# A nanobody against the OCT domain of Obg

The surface this nanobody covers combines β-strands, neighbouring loops and hydrophobic side chains from nearby helices. It belongs to the OCT domain of the GTPase Obg from Dictyoglomus thermophilum.

Target sequence: IQETKEGRVETEEIPEVIREKDLWILKDKKTESLANKLDLYNPQAFSYFSNYIKRRGIIKLINRAKVKDGEKIKIGDYIFKYNA

Starting nanobody: EVQLVESGGGVVQPGRSLRLSCAASGFTIYDNLMHWVRQAPGKGLEWIGNIVTPGSIKYNPSLKSLVTISRDDSTNTLYLQMNSLRAEDTAIYYCARRRVLNLGNFERGDSRLYWGKGTLVTVSS

This is the structural model for those sequences.
């Protein structure tokens, strides 16, 4: 579906990590979209994804949010266990 | 040794409810993505749903009104509650697991689903 001719470029939200009851959630459309395109159980895809989130500052964001070792974080359709 | 043992199957009358259990050993269900799947006679596998945390459960949309998945981390047991059972719900019911991916300093590459032996549910008068 095409954007309108004057539609502002969709401004992506600044990445953020929010806490829901038993789960952390990464809110970042680019990272979520990448995760959903990849089979992260494939080691090469996971390595690519891991490098992407490091370069994008997602790991720093998770640390700033004080996500503890062993807690779960959702990125797109995937849920990970965080190892601090 | 990893084991998944389903139980609670049997013959049940239409309209009744049934709760299935999946006892896990050799791993913790907390660290795994757990699934329920069924196979009716002469048909392919039908995914029922999965659970990663009590707050993150997904269901097959066609079955969502009939089933509830839950787990008890203290007994390492997965549950499937089924309500208003019909003859078409007759099937072998399986639990399955896959490791939750790790994010951070290390990763595990095991991508395989591990299956239990199943428990038969027959809905018949």
């Amino acid at each position: 579906i095409q954007e309108t001719k004057e539609g502002r470029v969709e401004t992506e939200e600044i990445p953020e990590v929010i806490r829901e009851k038993d789960l952390w959630i990464l809110k970042d459309k680019k990272t979520e979209s990448l995760a959903n395109k990849l089979d992260l159980y494939n080691p090469q895809a996971f390595s690519y994804f891991s490098n992407y989130i490091k370069r994008r500052g997602i790991i720093k964001l998770i640390n700033r949010a004080k996500v503890k070792d062993g807690e779960k974080i959702k990125i797109g359709d995937y849920i990970f266990k965080y190892n601090a | 040794e990893v084991q998944l043992v389903e139980s609670g199957g049997g013959v049940v009358q239409p309209g009744r409810s049934l709760r299935l259990s999946c006892a896990a050993s050799g791993f913790t269900i907390y660290d795994n993505l757990m699934h329920w799947v069924r196979q009716a006679p002469g048909k392919g596998l039908e995914w029922i749903g999965n659970i990663v945390t009590p707050g993150s459960i997904k269901y097959n949309p066609s079955l969502k009104s009939l089933v509830t998945i839950s787990r008890d981390d203290s007994t390492n047991t997965l549950y499937l509650q089924m309500n208003s059972l019909r003859a078409e719900d007759t099937a072998i019911y399986y639990c399955a697991r896959r490791r939750v991916l790790n994010l951070g300093n290390f990763e595990r590459g095991d991508s395989r689903l591990y299956w239990g032996k199943g428990t038969l549910v027959t809905v018949s008068s």

Every structure and every effect on binding described here is computed rather than measured. Residues are numbered sequentially along each chain, not by an antibody scheme.

At the start, the binder's CDR3 pairs its backbone with target Lys81 and Asn83, CDR2 reaches target Asp22, and CDR1 meets target Lys72 and Lys81. Each variant is made from and compared with the template, the best design so far.

## CDR2 and the loop around target Asp22

Q: What does G55S do in CDR2?

A: It is predicted to boost binding. Gly55 hydrogen-bonds to target Asp22 through its backbone alone. Serine keeps that bond, adds another from its hydroxyl and rests against target Lys21. A small donor suits a carboxylate, which probably explains the gain. G55S enters the template.

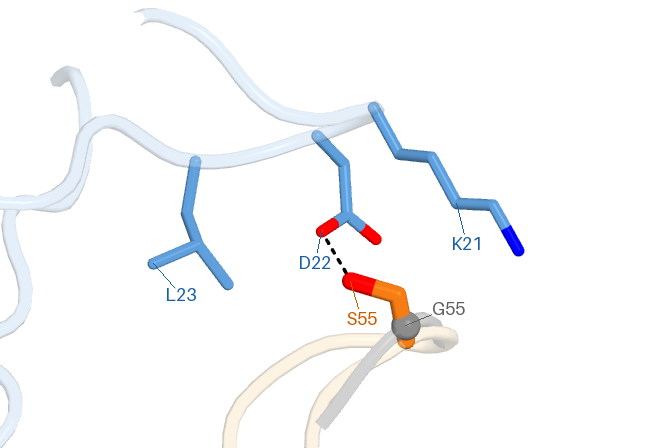
G55S, with the old residue in gray, the new side chain in orange and target Lys21, Asp22 and Leu23 in blue. These views use one predicted model apiece and draw its polar contacts as dashes; the text counts only contacts that most of the models share.

Q: How does T53R fare in the same loop?

A: This mutation is expected to reduce affinity sharply. Thr53 hydrogen-bonds to target Asp22 and lies against both it and Lys72. With arginine, the binder cannot be placed reliably. A long cation may fit poorly beside the target's lysine, but that is only an inference. Thr53 stays.

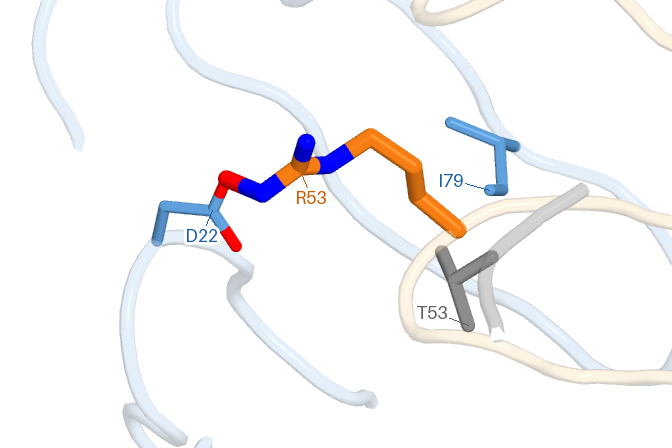
T53R near target Asp22 and Ile79, with the old binder superimposed on the new pose.

Q: What about P54R, one position along?

A: P54R is predicted to diminish binding and is set aside. Proline and arginine both merely graze target Asp22, so their own contacts do not explain the result. Elsewhere, binder Tyr30, Asp31 and Ser55 lose contacts, although Asn105 gains hydrogen bonds. Proline's rigidity may help to shape CDR2.

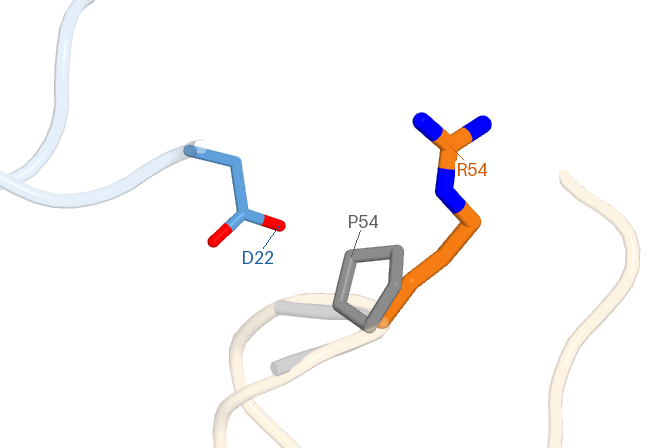
P54R beside target Asp22.

## CDR3 and the aromatic patch

Q: What happens with L101I in CDR3?

A: Predicted binding is essentially unchanged. Leu101 nestles among target Leu40, Tyr41, Tyr78 and Phe80, with its backbone bonded to that of Lys81. Isoleucine keeps all this and reaches target Phe46, while binder Leu103 loses its backbone bond to target Asn83. The patch seems to accept either hydrophobic shape. The template keeps leucine.

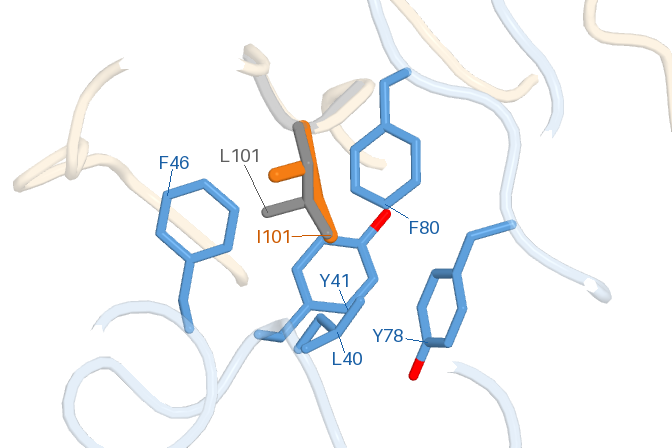
L101I among target Leu40, Tyr41, Phe46, Tyr78 and Phe80.

Q: And L101E at the same position?

A: Glutamate is predicted to diminish binding greatly, and the variant is dropped. No dependable arrangement of the complex emerges. The likely cause is the cost of taking a carboxylate out of water and into the largely nonpolar patch that leucine occupies.

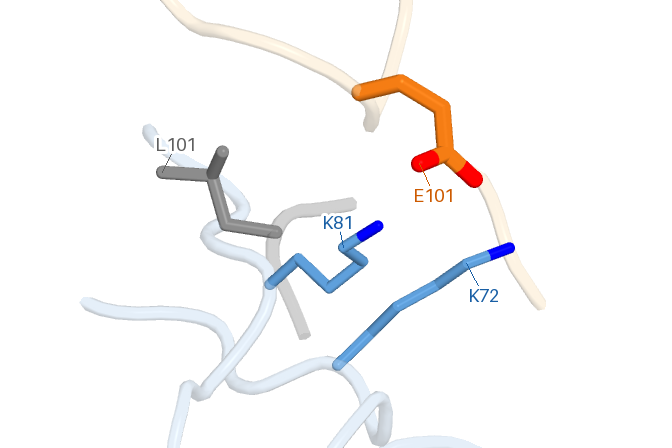
L101E with target Lys72 and Lys81, the old binder overlaid on the new pose.

## CDR2 and CDR3 along the target's strands

Q: What comes of pairing T53S in CDR2 with N102S in CDR3?

A: Together they are expected to reduce affinity, so neither is kept. Ser53 still hydrogen-bonds to target Asp22, but leans on Leu23 instead of Asp22 and Lys72. Ser102, like the asparagine, bonds to target Asn83. Preserving these bonds is apparently not enough, though the loss cannot be assigned to either mutation.

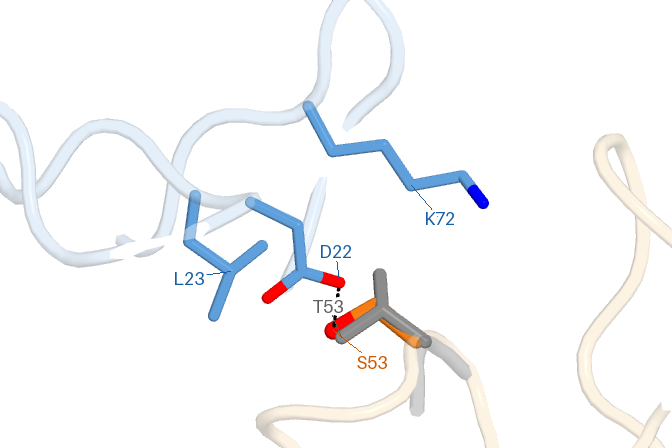
T53S with target Asp22, Leu23 and Lys72.

Q: How does V100F in CDR3 compare?

A: It is predicted to diminish binding slightly. Val100 touches target Phe80 and Lys81, whereas phenylalanine lies against Lys72 and Lys81. Some neighbours gain contacts, but binder Arg99 loses its backbone bond to target Tyr41, and binder Leu103 leaves target Ile53. The ring may not quite repay these shifts. Valine stays in the template.

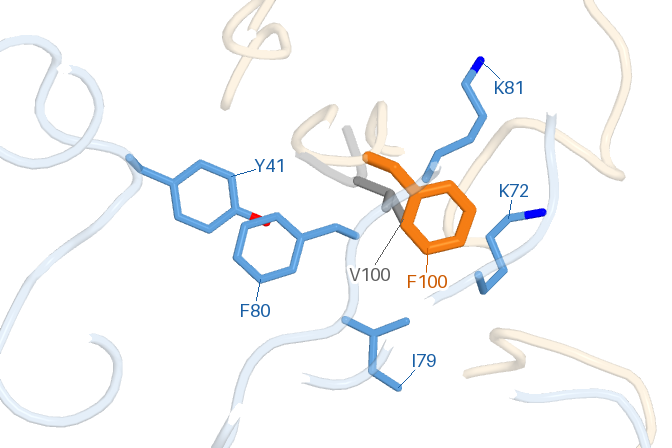
V100F amid target Tyr41, Lys72, Ile79, Phe80 and Lys81.

Q: What is the effect of T53E in CDR2?

A: The mutation is expected to reduce affinity and is not adopted. Glutamate forms a salt bridge with target Lys72, but gives up threonine's hydrogen bond to target Asp22 and puts a negative charge beside it. With opposite target charges flanking this position, either glutamate or arginine probably meets some repulsion.

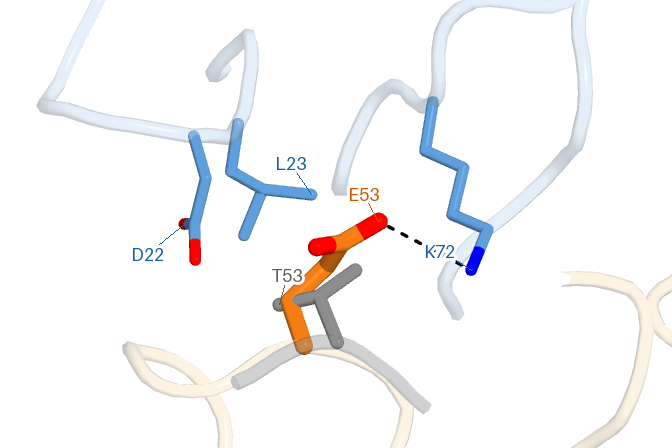
T53E with target Asp22, Leu23 and Lys72.

## CDR3 at the rim of the interface

Q: What does F106G do further along CDR3?

A: It is predicted to boost binding slightly. Phe106 has no lasting contact with the target, and glycine only brushes target Asn83. However, binder Asn105 gains hydrogen bonds to the backbone of target Asn83 and Ala84, and binder Val100 meets target Lys72. Glycine's flexibility may let the loop settle along the target's C-terminus. F106G is carried forward.

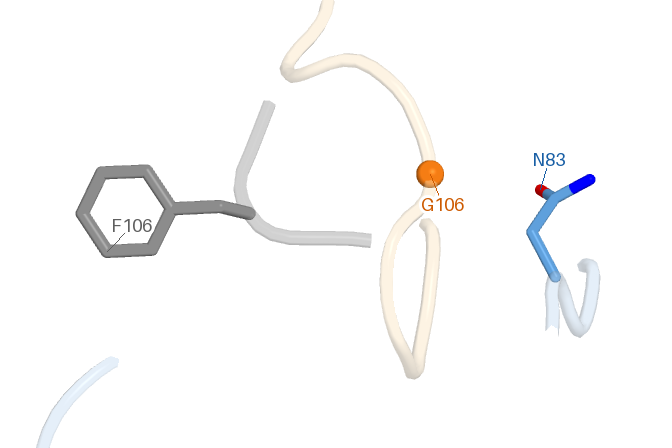
F106G near target Asn83, with the old binder superimposed on the new pose.

Q: How does the nearby R108P turn out?

A: Expected affinity stays about level. Neither arginine nor proline engages the target steadily, and small contact changes elsewhere appear to balance. The template retains Arg108.

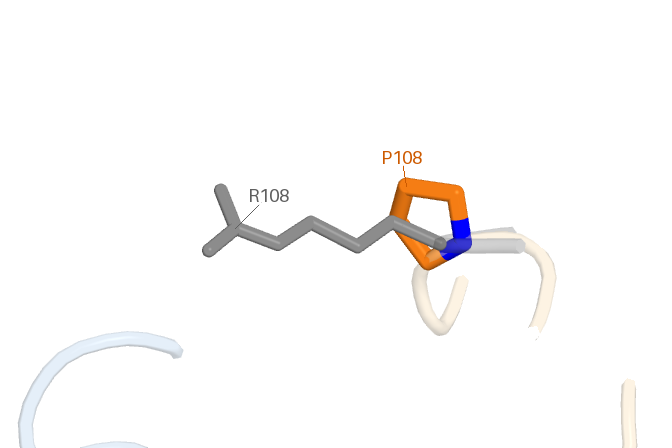
R108P, with no target residue close enough to be drawn.

## CDR2 beside target Lys21 and Asp22

Q: What happens when T53S is combined with S55T?

A: The pair is expected to reduce affinity severely and is discarded. Ser53 keeps the hydrogen bond to target Asp22 while shifting from Lys72 to Leu23. Thr55 loses the bonds that Ser55 makes to that aspartate, and the salt bridge from binder Asp31 to target Lys81 also disappears. Threonine's extra methyl group may displace the loop, but neither mutation is tested alone.

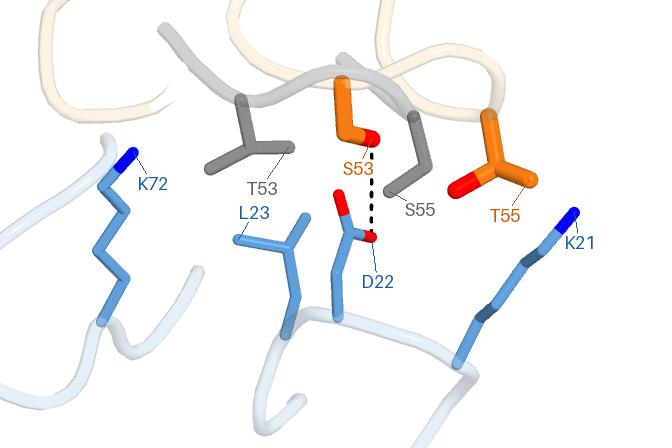
T53S and S55T with target Lys21, Asp22, Leu23 and Lys72.

## CDR3 between strand and helix

Q: What does L101P do in CDR3?

A: Proline is expected to enhance affinity a little. It gives up leucine's contacts with target Leu40 and Tyr78, keeps Tyr41 and Phe80, and adds Phe46. The backbone bond to target Lys81 survives, as proline can still accept a hydrogen bond through its carbonyl. Isoleucine also reaches Phe46 without a predicted gain, so the benefit may come from the ring restraining the loop. L101P joins the template.

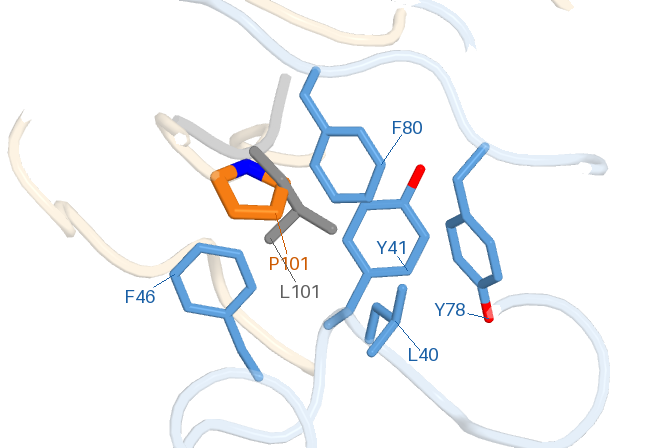
L101P among target Leu40, Tyr41, Phe46, Tyr78 and Phe80.

Q: How do V100Y and R108I fare together in this loop?

A: This variant is predicted to boost binding and becomes the template. Where Val100 touches only target Lys81, tyrosine spans Lys72, Ile79 and Lys81. Where Arg108 skims target Phe46, isoleucine sits against Pro43 and Phe46 on a helix. Both changes are chemically plausible: an aromatic ring can lie along lysine's hydrocarbon stem, and isoleucine suits a nonpolar surface. Neither can be credited alone, especially given the slight predicted loss with phenylalanine at position 100 in an earlier template.

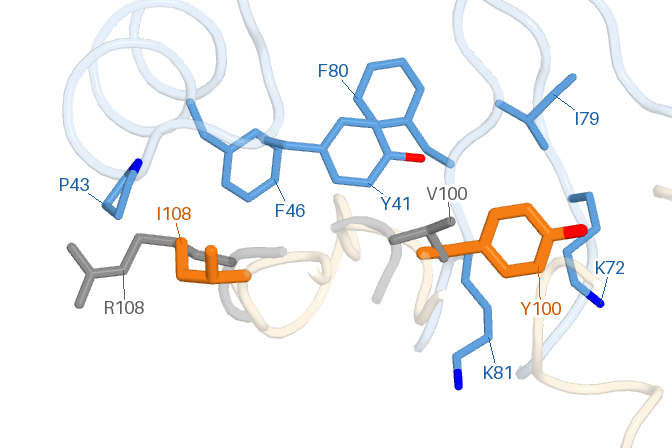
V100Y and R108I with target residues including Pro43, Phe46, Lys72, Ile79 and Lys81.

## CDR2 between target Asp22 and Lys72

Q: What follows from T53N?

A: Binding is predicted to remain much the same. Asparagine replaces threonine's hydrogen bond with bonds to the backbone of target Asp22 and to target Lys72. Binder Ser55 meanwhile loses its side-chain bond to that aspartate, which may offset the gain. The template keeps Thr53.

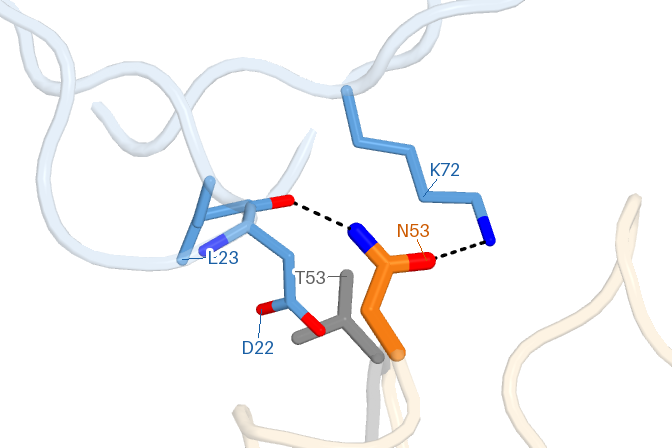
T53N with target Asp22, Leu23 and Lys72.

## The whole interface

The best design carries G55S, V100Y, L101P, F106G and R108I, which together are expected to enhance affinity greatly over the start.

Its sequence: EVQLVESGGGVVQPGRSLRLSCAASGFTIYDNLMHWVRQAPGKGLEWIGNIVTPSSIKYNPSLKSLVTISRDDSTNTLYLQMNSLRAEDTAIYYCARRRYPNLGNGEIGDSRLYWGKGTLVTVSS

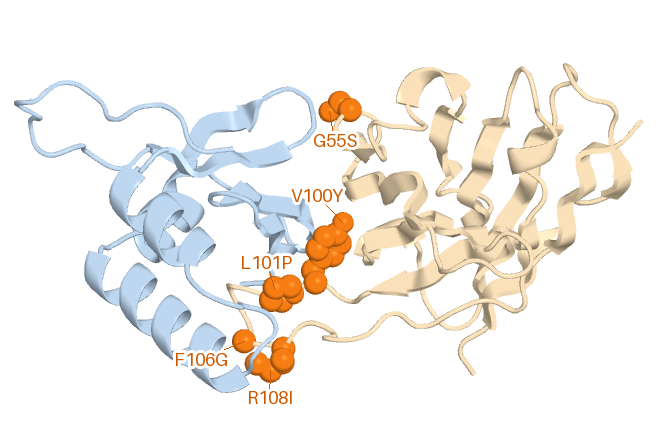
The final complex, with the target in pale blue, the binder in pale orange and side chains that differ from the start as orange spheres.

The predictions favor a CDR3 that pairs its backbone with target Lys81 and Asn83 while covering the adjoining hydrophobic surface. Binder Pro101 and Leu103 supply nonpolar side chains against target Phe46 and Phe80, Asn102 adds hydrogen bonds, and glycine at 106 helps slightly. Aromatic Tyr100 and aliphatic Ile108 are favored as a pair.

In CDR2, they favor compact, neutral hydrogen-bonding residues facing target Asp22: threonine or asparagine at binder position 53 and serine at 55, with Pro54 between them. They disfavor either charge at 53, arginine at 54, serine at 53 combined with Thr55 or Ser102, and a carboxylate at 101 in the aromatic patch.